User: Which surface of Cmr5, a CRISPR type III-B/RAMP module-associated protein, does this 68-residue minibinder cover?

Target: MVQNNLDYFCAEYGMEIAKCAKCKSDETTIQKSLGVLQEDGLFAFILYLESKNDACIKKEIAQLLNKVELTQNANEKNLRKNIQEITRNINDMFLAKDLIEKTLVYARYHAKALKDEEK

Starting binder: MLVVIRVFREIMKEFQAGKGFSVDAEFDRVDSANLSDDDKEKLKELVRQLKKTGNAEAVHKTFFRYFN

Expert: Its first and fourth helices cover target residues near the N-terminus, from K67 to L70, and from N89 to K102. All structures and binding outcomes here are computer predictions, not measurements. I give binder residues by position, so names like L6 always belong to the target. Each step is compared with the reference, the best design so far.

User: What happens to affinity with R to W at position 9 and N to H at position 68?

Expert: Predicted affinity falls sharply, and the binder cannot be placed reliably. The helix 1 arginine forms a salt bridge with D92, hydrogen-bonds to the E69 backbone and lies against L70 and L95. Tryptophan cannot pair with an acid that way, a likelier culprit than position 68, which only grazes the target.

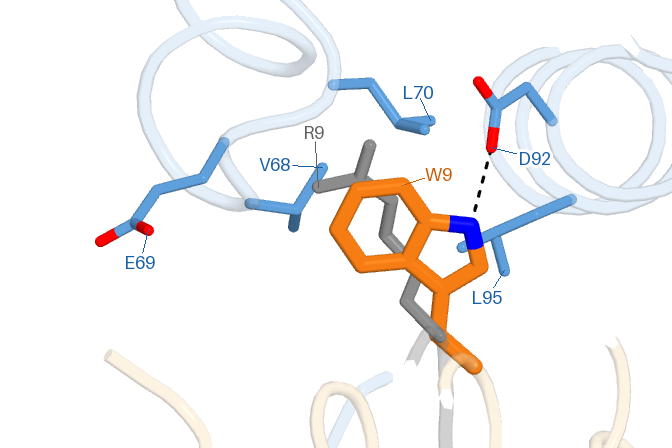
R to W at position 9 near E69, D92 and L95, with the old side chain gray, the new orange and target residues blue. Each close-up shows one of several predicted models, with close polar atoms joined by dashes; the description keeps to bonds found in a majority of the models.

User: Any binding penalty from L to R at position 2 and K to E at position 61?

Expert: None predicted, and no bonus either. Position 2 trades packing against K67 and V68 for a salt bridge with E69. Position 61 loses its bridge to D98, while histidine 60 shifts from N91 to D98. Gains and losses may cancel.

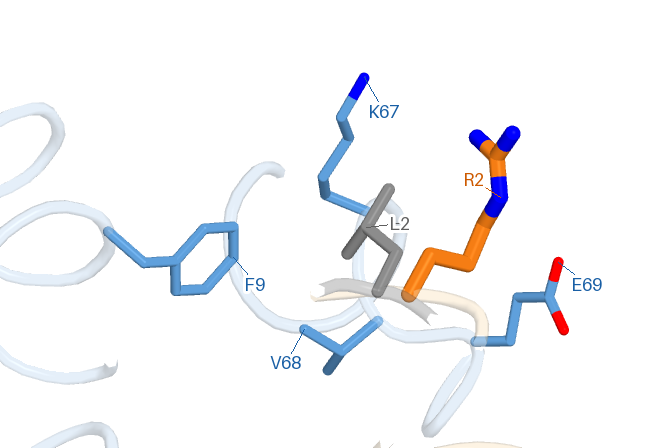
L to R at position 2, near K67, V68 and E69.

User: I need a binder at least as good as the reference. Does E to A at position 57 with F to Y at position 63 clear that bar?

Expert: No, it is predicted to fall far short, with no dependable placement. In the reference these helix 4 residues rest against F94 and L6, respectively. Alanine offers less packing surface and tyrosine adds a polar hydroxyl; either could be responsible.

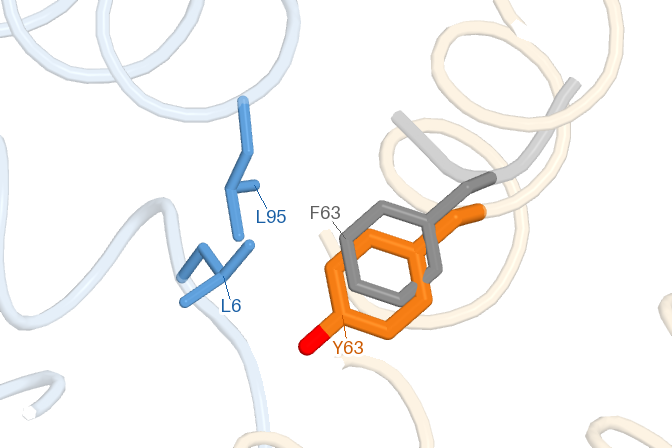
F to Y at position 63, near L6 and L95.

User: What do E to R at position 57 and F to M at position 64 do to affinity?

Expert: They raise predicted affinity greatly, making this the reference. Arginine keeps the F94 contact and adds a salt bridge to D98, despite the like charge of nearby K97. Flexible methionine keeps L6, D98, L99 and K102 but leaves L95, which phenylalanine 63 now reaches. Both changes may contribute.

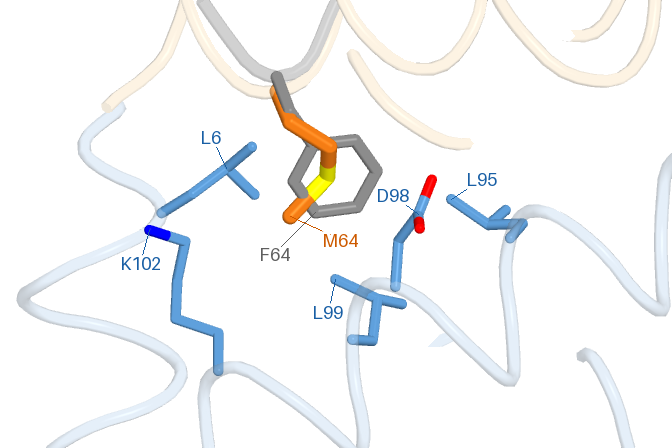
F to M at position 64, among L6, L95, D98, L99 and K102.

User: How does affinity respond to Q to V at position 16 and R to K at position 57?

Expert: It drops steeply in the prediction. Valine cannot make the helix 1 glutamine's hydrogen bonds to N89 and N91. Lysine still touches F94 but misses D98, so positive charge alone does not secure that bridge.

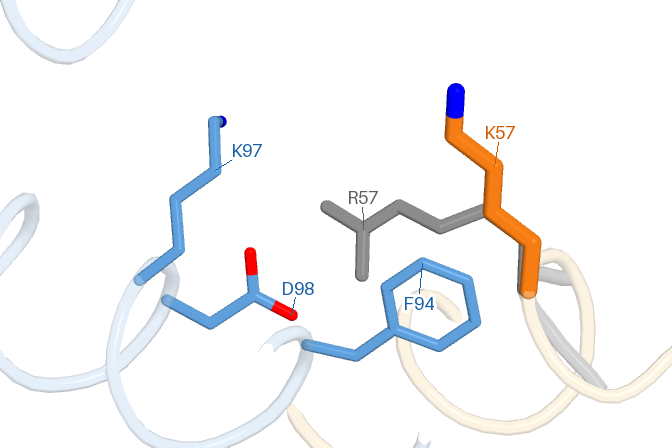
R to K at position 57, near F94, K97 and D98.

User: Is there a penalty for Q to N at position 16 and A to L at position 56?

Expert: None; the pair is a predicted bonus and becomes the reference. The shorter asparagine gives up both hydrogen bonds and only brushes I90 and N91. Leucine, on helix 4, skims N91 and F94 as alanine does, plus I90. These contacts do not explain the gain.

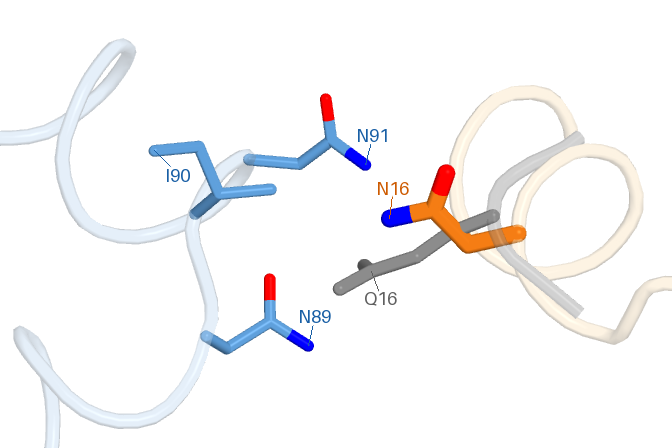
Q to N at position 16, near N89, I90 and N91.

User: Does R to D at position 6 with H to F at position 60 at least equal the reference?

Expert: No, predicted binding is far weaker and the placement uncertain. Aspartate puts an acid where the helix 1 arginine pairs with E69. Phenylalanine might suit F94 and L95, which the helix 4 histidine contacts, but cannot keep its hydrogen bond to N91.

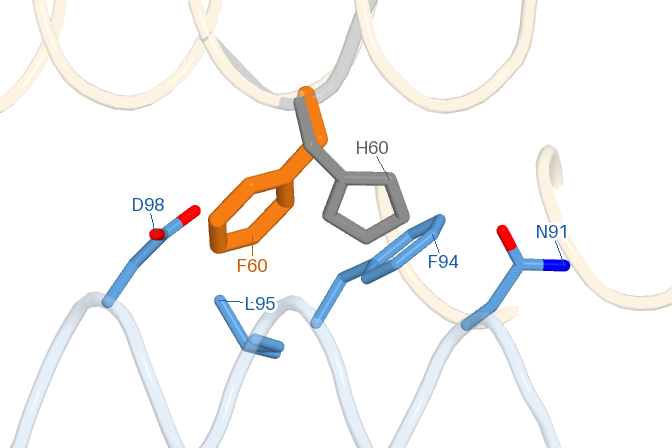
H to F at position 60, overlaid on the earlier design's pose near N91, F94 and L95.

User: What is the effect of N to G at position 16 and M to V at position 64?

Expert: They lower predicted affinity. Valine keeps L6 and D98 but no longer reaches L99 or K102, suggesting this site needs a larger side chain. Glycine loses the faint contacts at position 16 and may also loosen the helix.

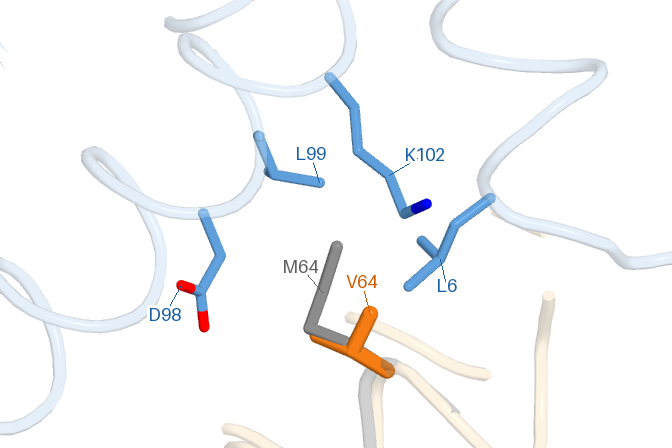
M to V at position 64, near L6, D98, L99 and K102.

User: What happens with R to S at position 6 and F to V at position 67?

Expert: Computed affinity falls. Serine drops the E69 salt bridge. Valine, at the end of helix 4, still touches L6, but the backbone hydrogen bond to it disappears. Position 1 also slips off N5 and L6, so the grip on the target's N-terminus seems looser.

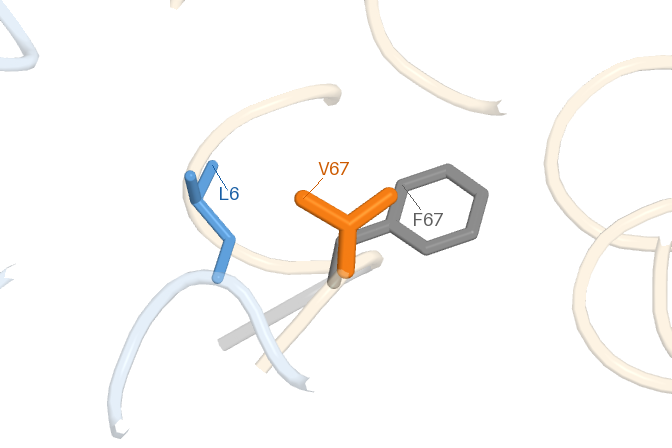
F to V at position 67, beside L6.

User: Any cost to N to H at position 16 and L to G at position 56?

Expert: Yes, a large predicted penalty. Histidine gains a hydrogen bond to N91, but glycine loses its light contacts, and positions 57, 63 and 64 let go of D98, L95 and L99, respectively. Glycine's flexibility may unsettle helix 4.

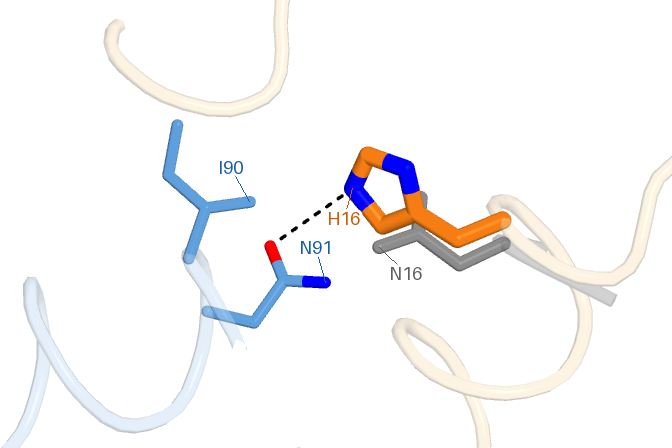
N to H at position 16, near I90 and N91.

User: Does L to I at position 2 with R to E at position 57 meet the bar?

Expert: No, it falls short in the prediction. Isoleucine, branched nearer the backbone, keeps K67 but loses V68. Glutamate still lies against F94 but cannot pair with the acidic D98. Either loss could matter.

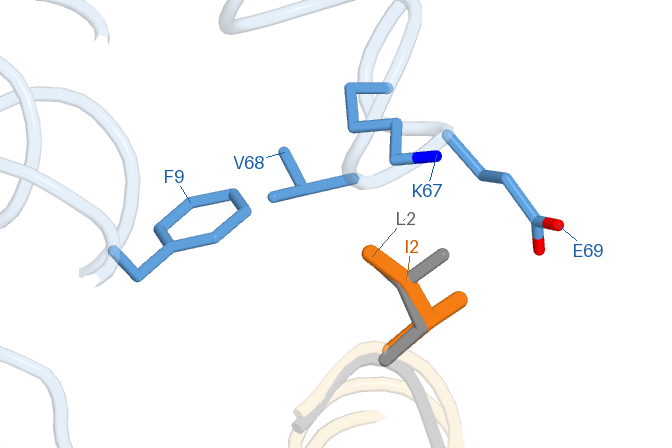
L to I at position 2, near F9, K67, V68 and E69.

User: What do L to P at position 2 and R to I at position 57 do?

Expert: They cut predicted affinity severely, leaving no trustworthy pose. Proline could distort the start of helix 1 beside K67 and V68, and isoleucine has no charge to offer D98.

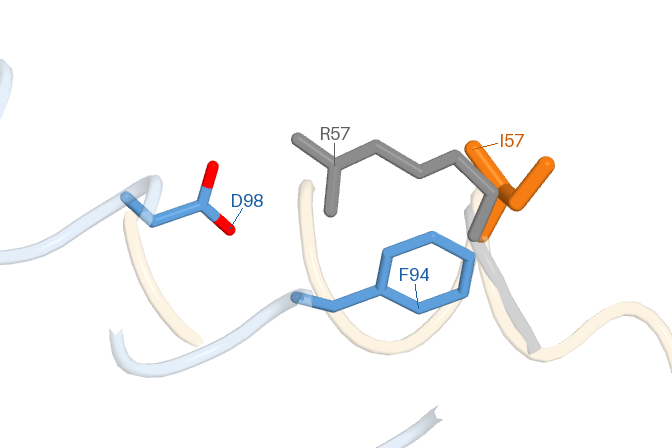
R to I at position 57, overlaid on the earlier design's pose near F94 and D98.

User: What becomes of affinity with M to L at position 1 and R to Y at position 6?

Expert: It holds steady in the model. Leucine keeps the terminal methionine's contacts with N4, N5, L6 and F9, adding a backbone hydrogen bond to N4. Tyrosine loses the E69 bridge, which therefore seems dispensable in this pairing.

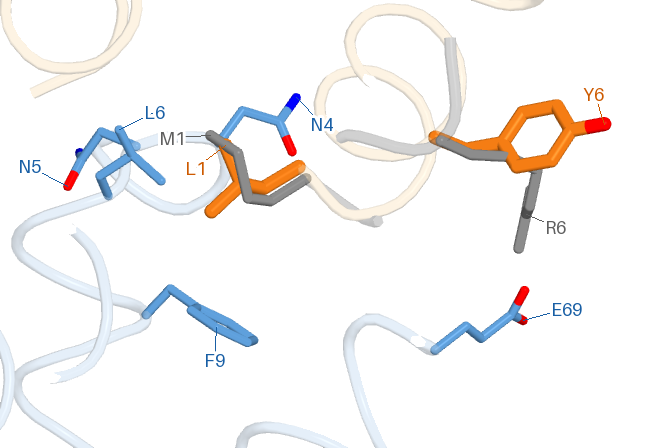
M to L at position 1 and R to Y at position 6, near N4, L6, F9 and E69.

User: Any penalty from R to E at position 9 and R to D at position 57?

Expert: Yes, a heavy one is predicted, and the binder finds no reliable position. Both arginines pair with target acids, D92 and D98, so the changes probably turn attraction into repulsion.

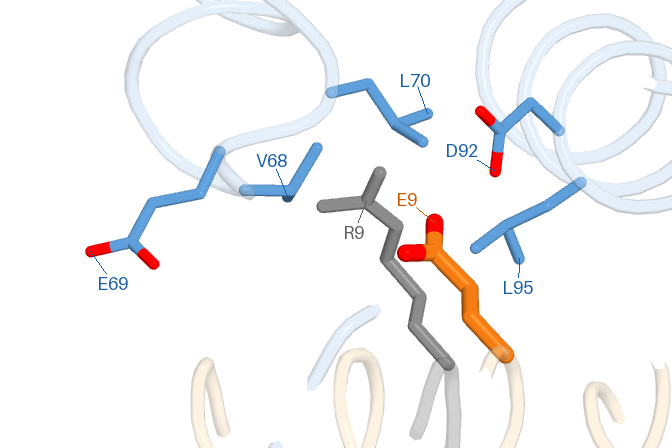
R to E at position 9, near E69, L70, D92 and L95.

User: Is K to N at position 13 with R to E at position 57 at least as good as the reference?

Expert: Yes, it is predicted to match it. The helix 1 lysine has no lasting contact, whereas asparagine hydrogen-bonds to N89, and the position 12 backbone bonds to N91. That may offset glutamate's loss of the D98 bridge.

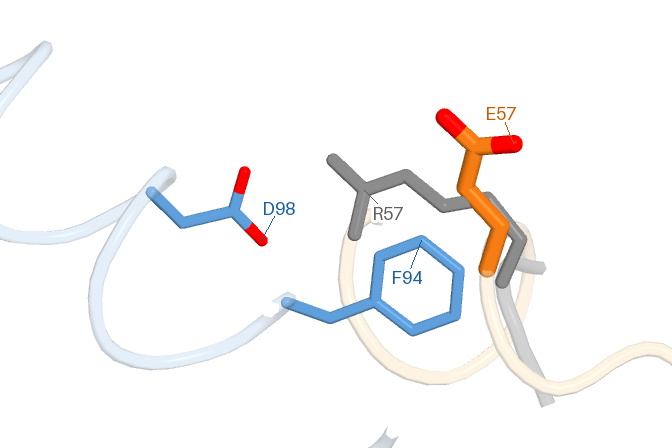
R to E at position 57, near F94 and D98.

User: What does K to N at position 13 do alongside N to E at position 68?

Expert: The pair raises predicted affinity and becomes the reference. The bonds to N89 and N91 appear again, now with arginine 57 retained. The terminal residue swaps a backbone hydrogen bond with N5 for one with D7, although glutamate brings a like charge close to that aspartate.

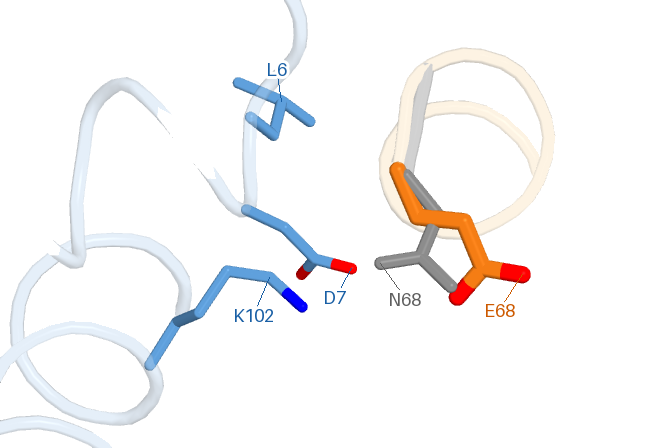
N to E at position 68, near L6, D7 and K102.

User: What happens to affinity with L to I at position 2 and E to N at position 68?

Expert: Predicted affinity holds steady. Here isoleucine keeps leucine's contacts with F9, K67 and V68. Asparagine loses the D7 backbone bond along with the charge conflict, hinting that position 13 supplies most of the previous gain.

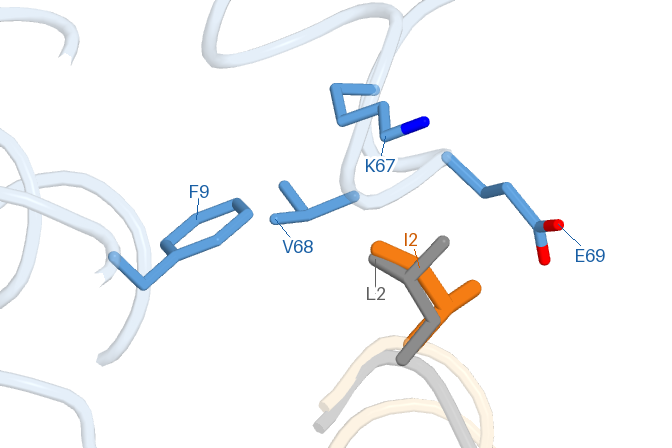
L to I at position 2, near F9, K67 and V68.

User: Is there a cost to L to I at position 2 with H to Q at position 60?

Expert: Yes, the model predicts a penalty. Glutamine stays against F94 and L95 but hydrogen-bonds to D98 instead of N91, and isoleucine retains only K67. Since isoleucine is tolerated in the previous step, losing histidine is the likelier cause.

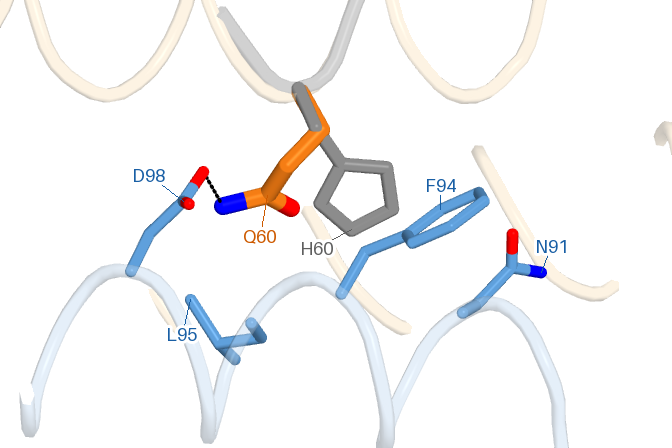
H to Q at position 60, near N91, F94, L95 and D98.

User: Does K to T at position 19 with D to V at position 38 clear the bar?

Expert: Yes, predicted binding matches the reference, which stays unchanged. Neither site, one in a loop and one in helix 3, touches the target steadily before or after, although contacts near the binder's N-terminus shift.

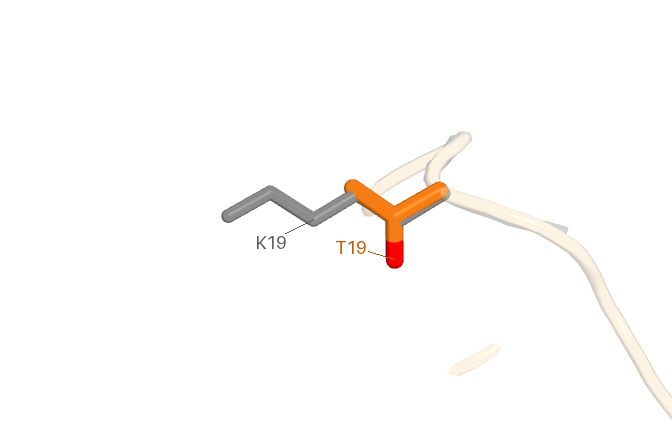
K to T at position 19, with no target residue close enough to draw.

User: Which design is best overall, and what does this target want?

Expert: The best carries N13, N16, L56, R57, M64 and E68, all six here binder residues, and is predicted to bind far better than the start.

Final binder: MLVVIRVFREIMNEFNAGKGFSVDAEFDRVDSANLSDDDKEKLKELVRQLKKTGNLRAVHKTFMRYFE

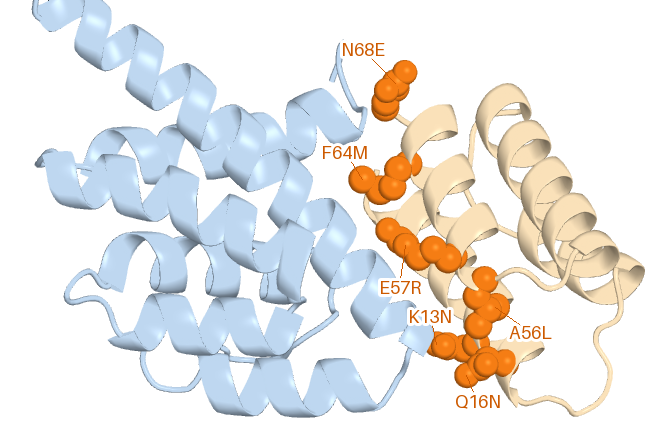
The final complex, with the target pale blue, the binder pale orange and changed side chains as orange spheres.

The predictions favor arginines at position 9, facing D92 and the E69 backbone, and at position 57, facing F94 and D98, though the latter's loss can be offset. Around N89 and N91 they favor neutral hydrogen-bonding partners: asparagine at 13 and histidine at 60. The hydrophobic surface of L6, L95 and L99 appears to suit phenylalanines at 63 and 67 and methionine at 64, with leucine at 2 covering V68. Positions 1, 19, 38 and 68 look more forgiving.

They disfavor replacing arginine 9, shrinking position 64 or 67, and putting glycine or proline in the contacting helices. Because the changes come in pairs, each single-position preference remains an inference.